Researcher: The target chain ends in a glutamate, an acidic tip just beyond its last helix. The protein is small ribosomal subunit protein bS20 from Eubacteriales, and the binder is an antibody Fv, numbered sequentially along each chain.

Target: MANIKSAKKRIKVIDKKTAQNRRIKENLKKILKDYNQTLASGDLEAAAEKRTLAEKALKKAASRHTISKQSANRKVSQITRKLNAAKAAE

Starting antibody: VH: EVQLVESGGGLVQPGGSLRLSCVASGLTFSGGYVSWVRQAPGKGLEWVSAIRLYRGSTYYSDSVKGRFTISRDSSMNTLYLQMDSLRVEDTAVYFCARAIISFLGDTVKPSFNLLYWGQGTLVTVSS VL: QSVVTQPPSVSAAPGQKVTISCSGGSFGSVYNSASWYQQLPGTAPKLLIYDNNKRASGIPDRFSGSKSGTSATLDITGLQTGDEADYYCGTNGSSPDTGVFGGGTKLTVL

Predicted structure:
Amino acid sequence: MANIKSAKKRIKVIDKKTAQNRRIKENLKKILKDYNQTLASGDLEAAAEKRTLAEKALKKAASRHTISKQSANRKVSQITRKLNAAKAAE
Amino acid sequence: EVQLVESGGGLVQPGGSLRLSCVASGLTFSGGYVSWVRQAPGKGLEWVSAIRLYRGSTYYSDSVKGRFTISRDSSMNTLYLQMDSLRVEDTAVYFCARAIISFLGDTVKPSFNLLYWGQGTLVTVSS
Amino acid sequence: QSVVTQPPSVSAAPGQKVTISCSGGSFGSVYNSASWYQQLPGTAPKLLIYDNNKRASGIPDRFSGSKSGTSATLDITGLQTGDEADYYCGTNGSSPDTGVFGGGTKLTVL
């Protein structure tokens, strides 16, 4: 009796967290796609602004445990290296 | 937003000269890869010339080497195509086009992916 | 001196799929990527596909590209009458700093 009610409550919490994590991951995907498209266009000033937005979103997702801190740091390093490579090639 | 606008086309006799201009807004010509591409009436696209803006290196198709010169003005808003010793077969619409920056891993690779195009300017070489 | 070959024309009915191919030895290098351009009558070319298979911004997903061996392909599904245009492939020429286009393919939508 008590185990069934407790299990239903735990299932609802898991479902809410799963849905929230899915939204955060989709938002990260959009931000990173927008950054990469802006970088590819050669608009390096706008790309630098979008790199900063992507860094903030990655760090926020890591603080919420949607992605690992190590994964977020790797991704921030990657997008920063690409911007610097584009600036150097210009 | 990025715009490229070509100008300087017109009617010229064989052996004559023209200078085409490409004016950029939204981006400068301080870096990147920019091409001139032409299209003869009823024909396909033909790559003509390019510049790697950071290094200032210039490149030409065999059909125009020694006759055409691509350059950039000091303000870095305008590219030129100086066309000398013009021939009837140079008759075409001339487009200015700027490439996407492409990557292999975390390094920039040279690639021929022209994202931004102007409207073109018509050059007619006829007696 | 790179040569890139395309079929001169293709046709299909609305709603169908077409595939346009480009062939050339330049596609054998990992550093030489394919690009695809649409040119509607009386307009400048428009980039559809870059880096072999990436869609340019605003290009619907019924346009797709690939590169394999010494060839590249553009696939167009769900053909519409507005897709009737000339299509060009492009890649690096004899060096990474030069370019070359295929001869173009006229797509007719019947």

Modeller: That tip is target E90, and the site also includes the G42–D43 loop and nearby helices. All structures and binding effects here are model predictions, not experimental findings.

Researcher: What happens with heavy Y33Q and I100W?

Modeller: Computed binding goes up, and this becomes the parent sequence. In CDR-H3, I100 meets only target A40, whereas tryptophan spreads across Q37, A40 and S41. Heavy L53 and R98 also gain hydrogen bonds to target E90 and G42. The broad ring plausibly helps, but Y33Q, though without lasting contacts, may contribute.

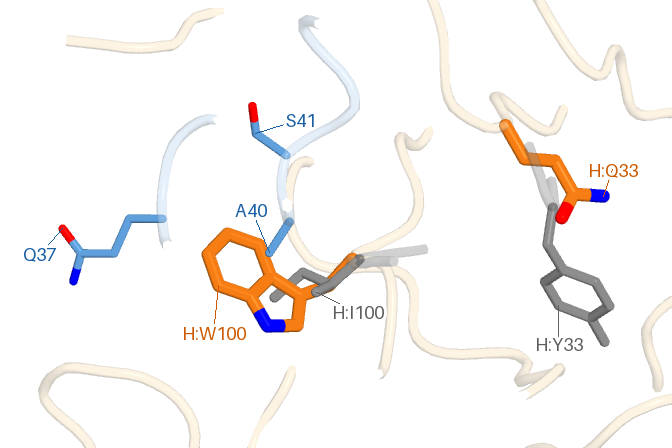
Heavy I100W and Y33Q near target Q37, A40 and S41, with old side chains gray, new ones orange and target residues blue. The close-ups each come from a single predicted structure, whose polar contacts are dashed; some don't hold up in repeat predictions, and the text doesn't count them.

Researcher: And heavy G31D, Y54S and R55L?

Modeller: They are predicted to impair binding severely, leaving no reliable pose. In the parent sequence, G31 bonds backbone to backbone with target G42, Y54 lies against L44, K87 and E90, and R55 touches E90. Adding acid and removing positive charge may suit this acidic patch poorly.

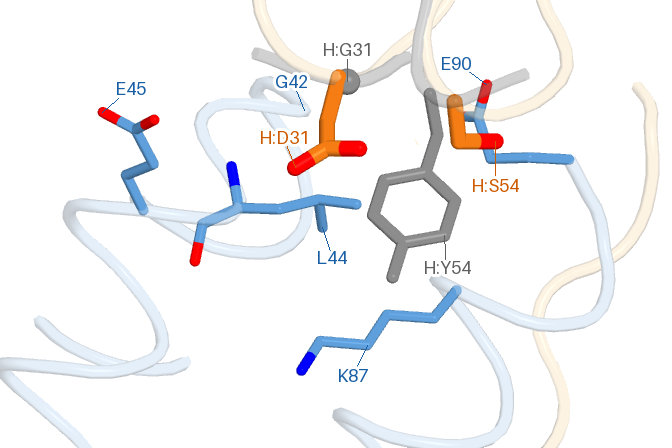
Heavy Y54S and G31D, overlaid on the parent sequence's pose, near target G42, L44 and E90.

Researcher: How about heavy W100Q, I101W and L115M?

Modeller: Computed binding drops sharply, and the placement becomes uncertain. The ring covering target Q37, A40 and S41 is gone, and tryptophan may crowd I101's backbone bond to target A40. Heavy L115 has no stable contact to lose.

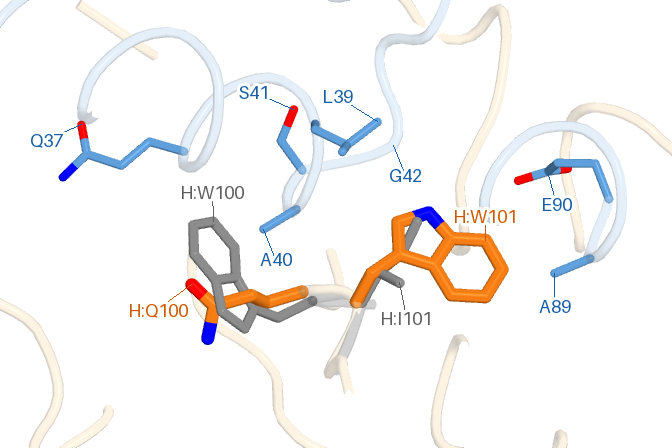
Heavy I101W and W100Q around target Q37, A40 and S41.

Researcher: Heavy T28D, I101P and Y116F?

Modeller: This mutant is far less likely to bind, by the model, and has no settled pose. T28 hydrogen-bonds to target D43, which could repel aspartate. Proline lacks an amide hydrogen and may disturb the backbone pairing with target A40. Y116 only grazes target S41.

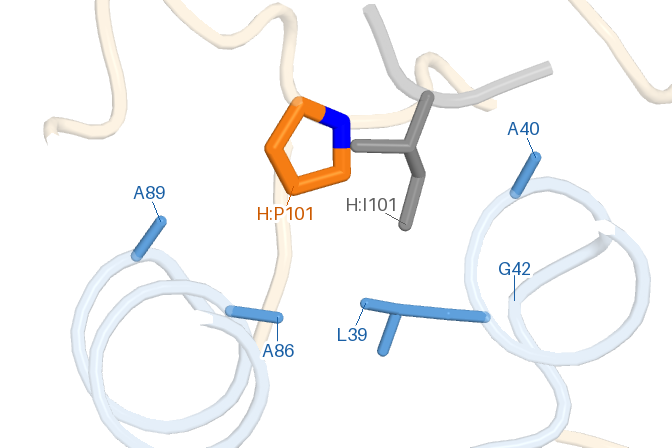
Heavy I101P beside target L39, A40 and G42.

Researcher: What about heavy W100R, F103D and V108I?

Modeller: Expect a much weaker binder, without a dependable pose. Charges replace both the ring on target Q37, A40 and S41 and the ring on L39 and K82, probably sacrificing nonpolar contact. V108, against target A89, changes too, so the causes are mixed.

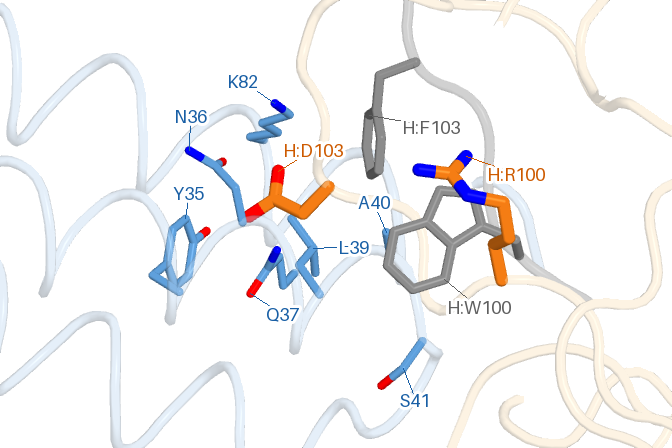
Heavy F103D and W100R, overlaid on the parent sequence's pose, near target L39, A40 and K82.

Researcher: And heavy F103S alone?

Modeller: It is predicted to be highly damaging, enough to unsettle the whole pose. Phenylalanine rests on target L39 and K82, whose long stem offers nonpolar surface. Small, polar serine presumably cannot cover them.

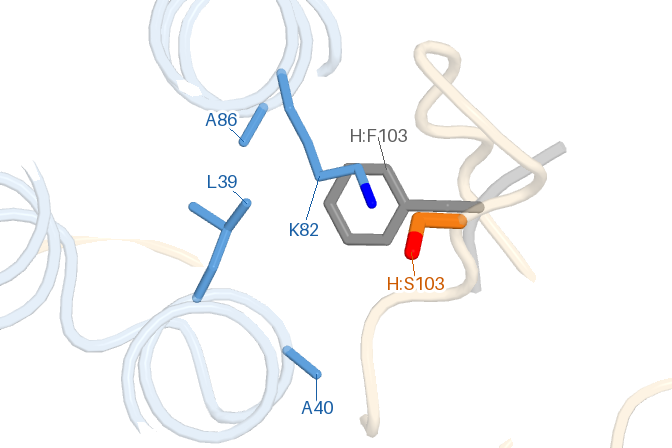
Heavy F103S facing target L39 and K82.

Researcher: What do heavy G31T, F103E and T107H do?

Modeller: Computed binding falls steeply, with no trustworthy placement. The ring on target L39 and K82 is lost again, and branched threonine may strain the backbone that meets G42. T107 merely brushes target A85.

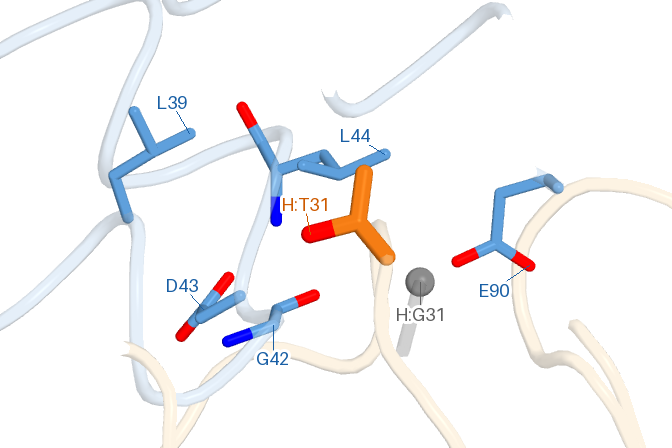
Heavy G31T, overlaid on the parent sequence's pose, near target G42 and D43.

Researcher: Heavy G32Y, S57K and I101L?

Modeller: Together they are predicted to impair binding greatly, and no clear pose emerges. G32's backbone bonds to target E90, where tyrosine may not fit. Leucine alters the branching against target A40, while S57 has no persistent contact.

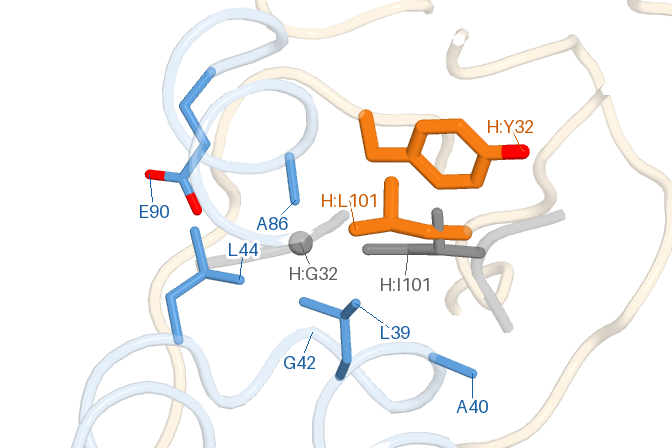
Heavy I101L and G32Y near target A40 and E90.

Researcher: What does heavy V108I do by itself?

Modeller: Computed binding goes down, so valine stays. Valine touches target A89, and isoleucine reaches A85 and A86 as well. The wider contact doesn't explain the loss, though the extra carbon might nudge the loop.

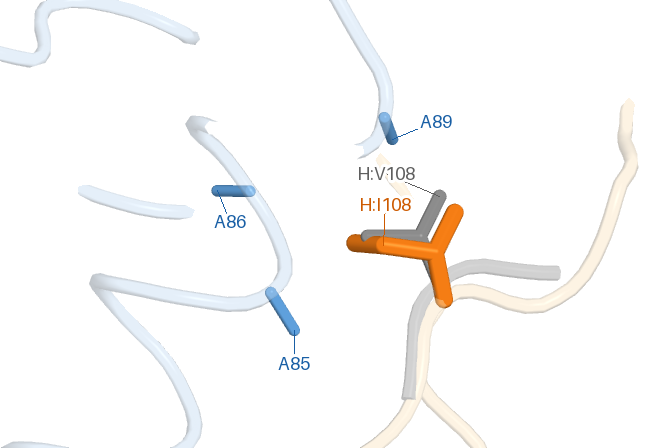
Heavy V108I against target A85, A86 and A89.

Researcher: And heavy G32H, Y54W and V108I?

Modeller: The mutant is expected to be a far weaker binder, with its pose in doubt. G32 and Y54 both hold target E90 through their backbones, and added bulk could crowd that cradle. V108I is already unfavorable alone.

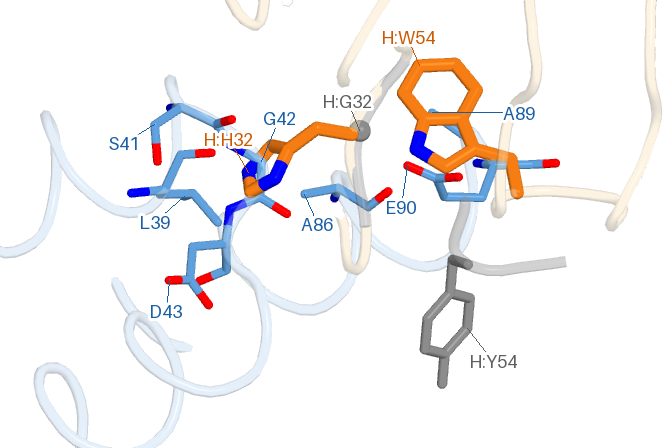
Heavy Y54W and G32H, overlaid on the parent sequence's pose, near target A89 and E90.

Researcher: How do heavy S30Q, L53F and V108A fare?

Modeller: The model finds binding much less likely and the placement unreliable. S30 hydrogen-bonds to target D43 and the backbone of L44 and E45, a close fit that glutamine may overshoot. L53's backbone binds target E90, and alanine at heavy 108 offers A89 less surface.

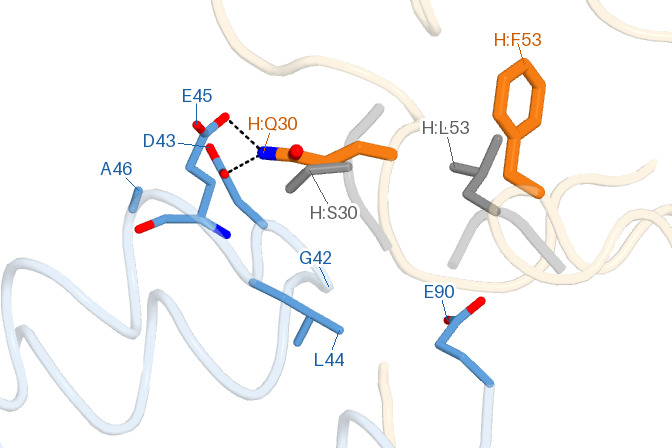
Heavy S30Q and L53F near target D43, L44, E45 and E90.

Researcher: Heavy R55K?

Modeller: It is predicted to improve binding and joins the parent sequence. Both side chains lie against target E90 and carry positive charge. The unchanged contact doesn't explain the gain, but slimmer lysine may fit more easily.

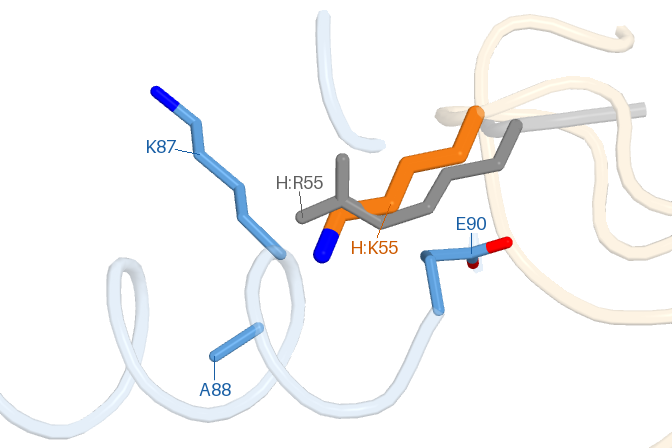
Heavy R55K near target K87, A88 and E90.

Researcher: What about heavy G32S with R98A?

Modeller: Computed binding goes far down, and no convincing pose remains. G32 bonds to target E90, and R98 to the backbone of target S41 and G42. Alanine cannot make those side-chain bonds, but this pair can't show which mutation matters.

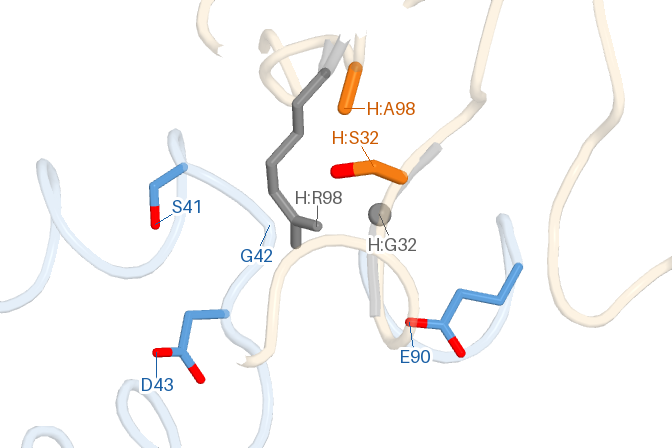
Heavy G32S and R98A near target S41, G42 and E90.

Researcher: And heavy G32S with L53W?

Modeller: The pair is predicted to be very damaging. Both positions lose their backbone bonds to target E90, and heavy T28 and S30 release D43. New contacts from heavy I101 and L115 to target G42 and S41 don't compensate. The added bulk seems to displace CDR-H1.

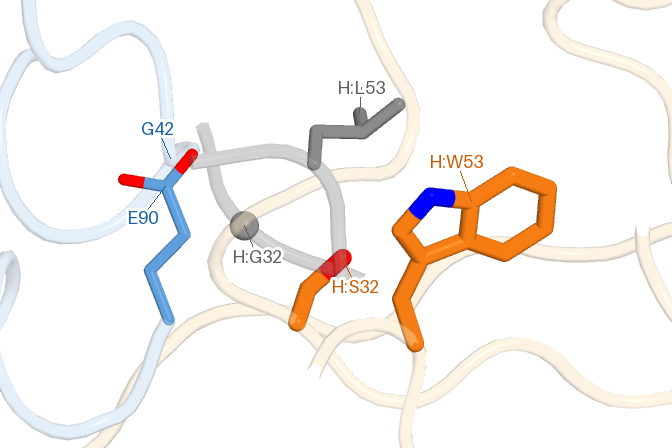
Heavy G32S and L53W near target G42 and E90.

Researcher: What happens with heavy Y54L and L104I, plus light V30A?

Modeller: A stronger binder is expected, and all three enter the parent sequence. Leucine 54 gives up target L44 but keeps K87 and E90, including the backbone bond. The other two positions make no sustained contact. Heavy R98 and D106 settle against target G42 and R81, so the benefit may be indirect.

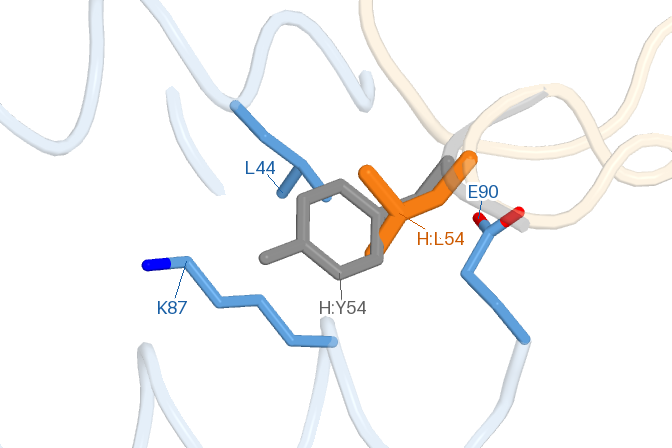
Heavy Y54L near target L44, K87 and E90.

Researcher: And the reversal, heavy L54Y?

Modeller: It is predicted to be tolerated, with little change, so the parent sequence keeps leucine. Tyrosine regains target L44 and heavy K55 bonds to A88's backbone, while heavy D106 loses its packing against R81. This suggests the preceding gain owes more to heavy L104I or light V30A.

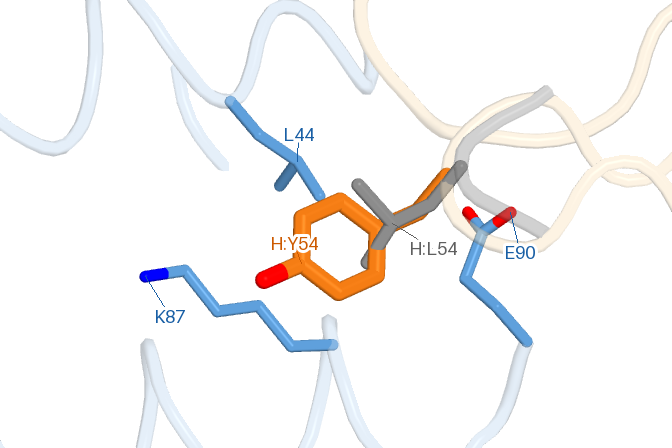
Heavy L54Y near target L44, K87 and E90.

Researcher: Heavy L27F, R98G and F103R?

Modeller: Predicted binding collapses, along with confidence in the pose. L27 touches target D43, and R98 holds S41 and G42. Losing F103 may suffice, particularly with arginine facing target K82's like charge.

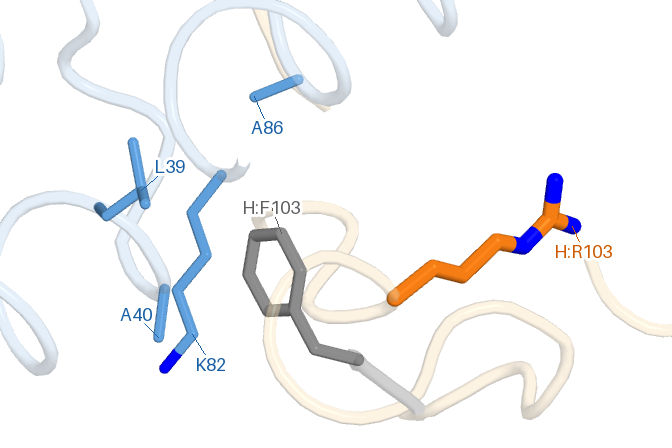
Heavy F103R facing target L39 and K82.

Researcher: And heavy L54Y, R98S and T107N?

Modeller: The combination is predicted to be advantageous and becomes the parent sequence. Tyrosine recovers target L44, and heavy K55 adds a backbone bond to E90. Serine gives up R98's hydrogen bonds and just skims target S41, so those bonds appear dispensable. Position 107 still grazes target A85, while heavy T28 loses its side-chain bond to D43 and V108 leaves A85. L54Y alone is neutral, which points toward the other mutations, though the contacts offer no clear reason.

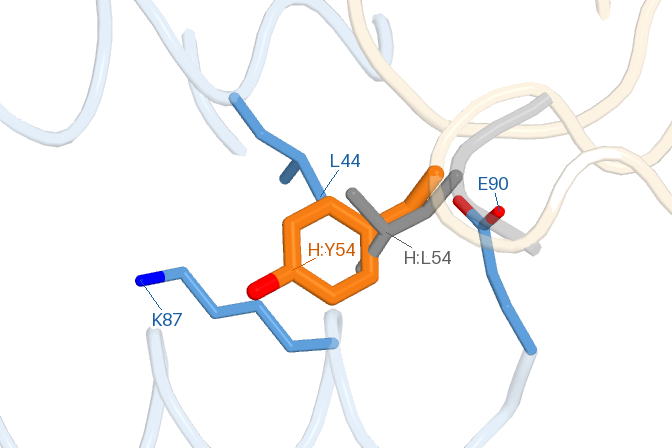
Heavy L54Y with target L44, K87 and E90.

Researcher: Which design is best overall?

Modeller: That one, with a confident interface and far better predicted binding than the start. It carries heavy Y33Q, R55K, R98S, I100W, L104I and T107N, plus light V30A.

Final antibody: VH: EVQLVESGGGLVQPGGSLRLSCVASGLTFSGGQVSWVRQAPGKGLEWVSAIRLYKGSTYYSDSVKGRFTISRDSSMNTLYLQMDSLRVEDTAVYFCASAWISFIGDNVKPSFNLLYWGQGTLVTVSS VL: QSVVTQPPSVSAAPGQKVTISCSGGSFGSAYNSASWYQQLPGTAPKLLIYDNNKRASGIPDRFSGSKSGTSATLDITGLQTGDEADYYCGTNGSSPDTGVFGGGTKLTVL

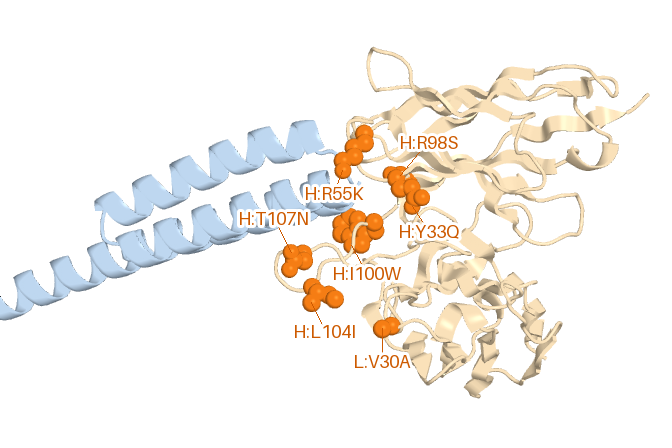
The final complex, with the target pale blue, the antibody pale orange and side chains that differ from the start as orange spheres.

Researcher: What does this target want from a binder?

Modeller: The predictions favor a heavy-chain grip. The backbones of heavy 32 and 53–55 cradle target E90, with tyrosine or leucine at 54 and lysine at 55. Heavy T28, S30 and G31 follow the target's G42–E45 stretch. In CDR-H3, W100 and I101 cover target A40, F103 rests on L39 and K82, D106 forms a salt bridge with R81, and V108 meets A86 and A89.

They disfavor small or charged residues at heavy 103 and isoleucine at 108. Enlarging heavy 30–32 or 53 and replacing W100 or I101 also look risky, though that evidence comes only from combined mutations.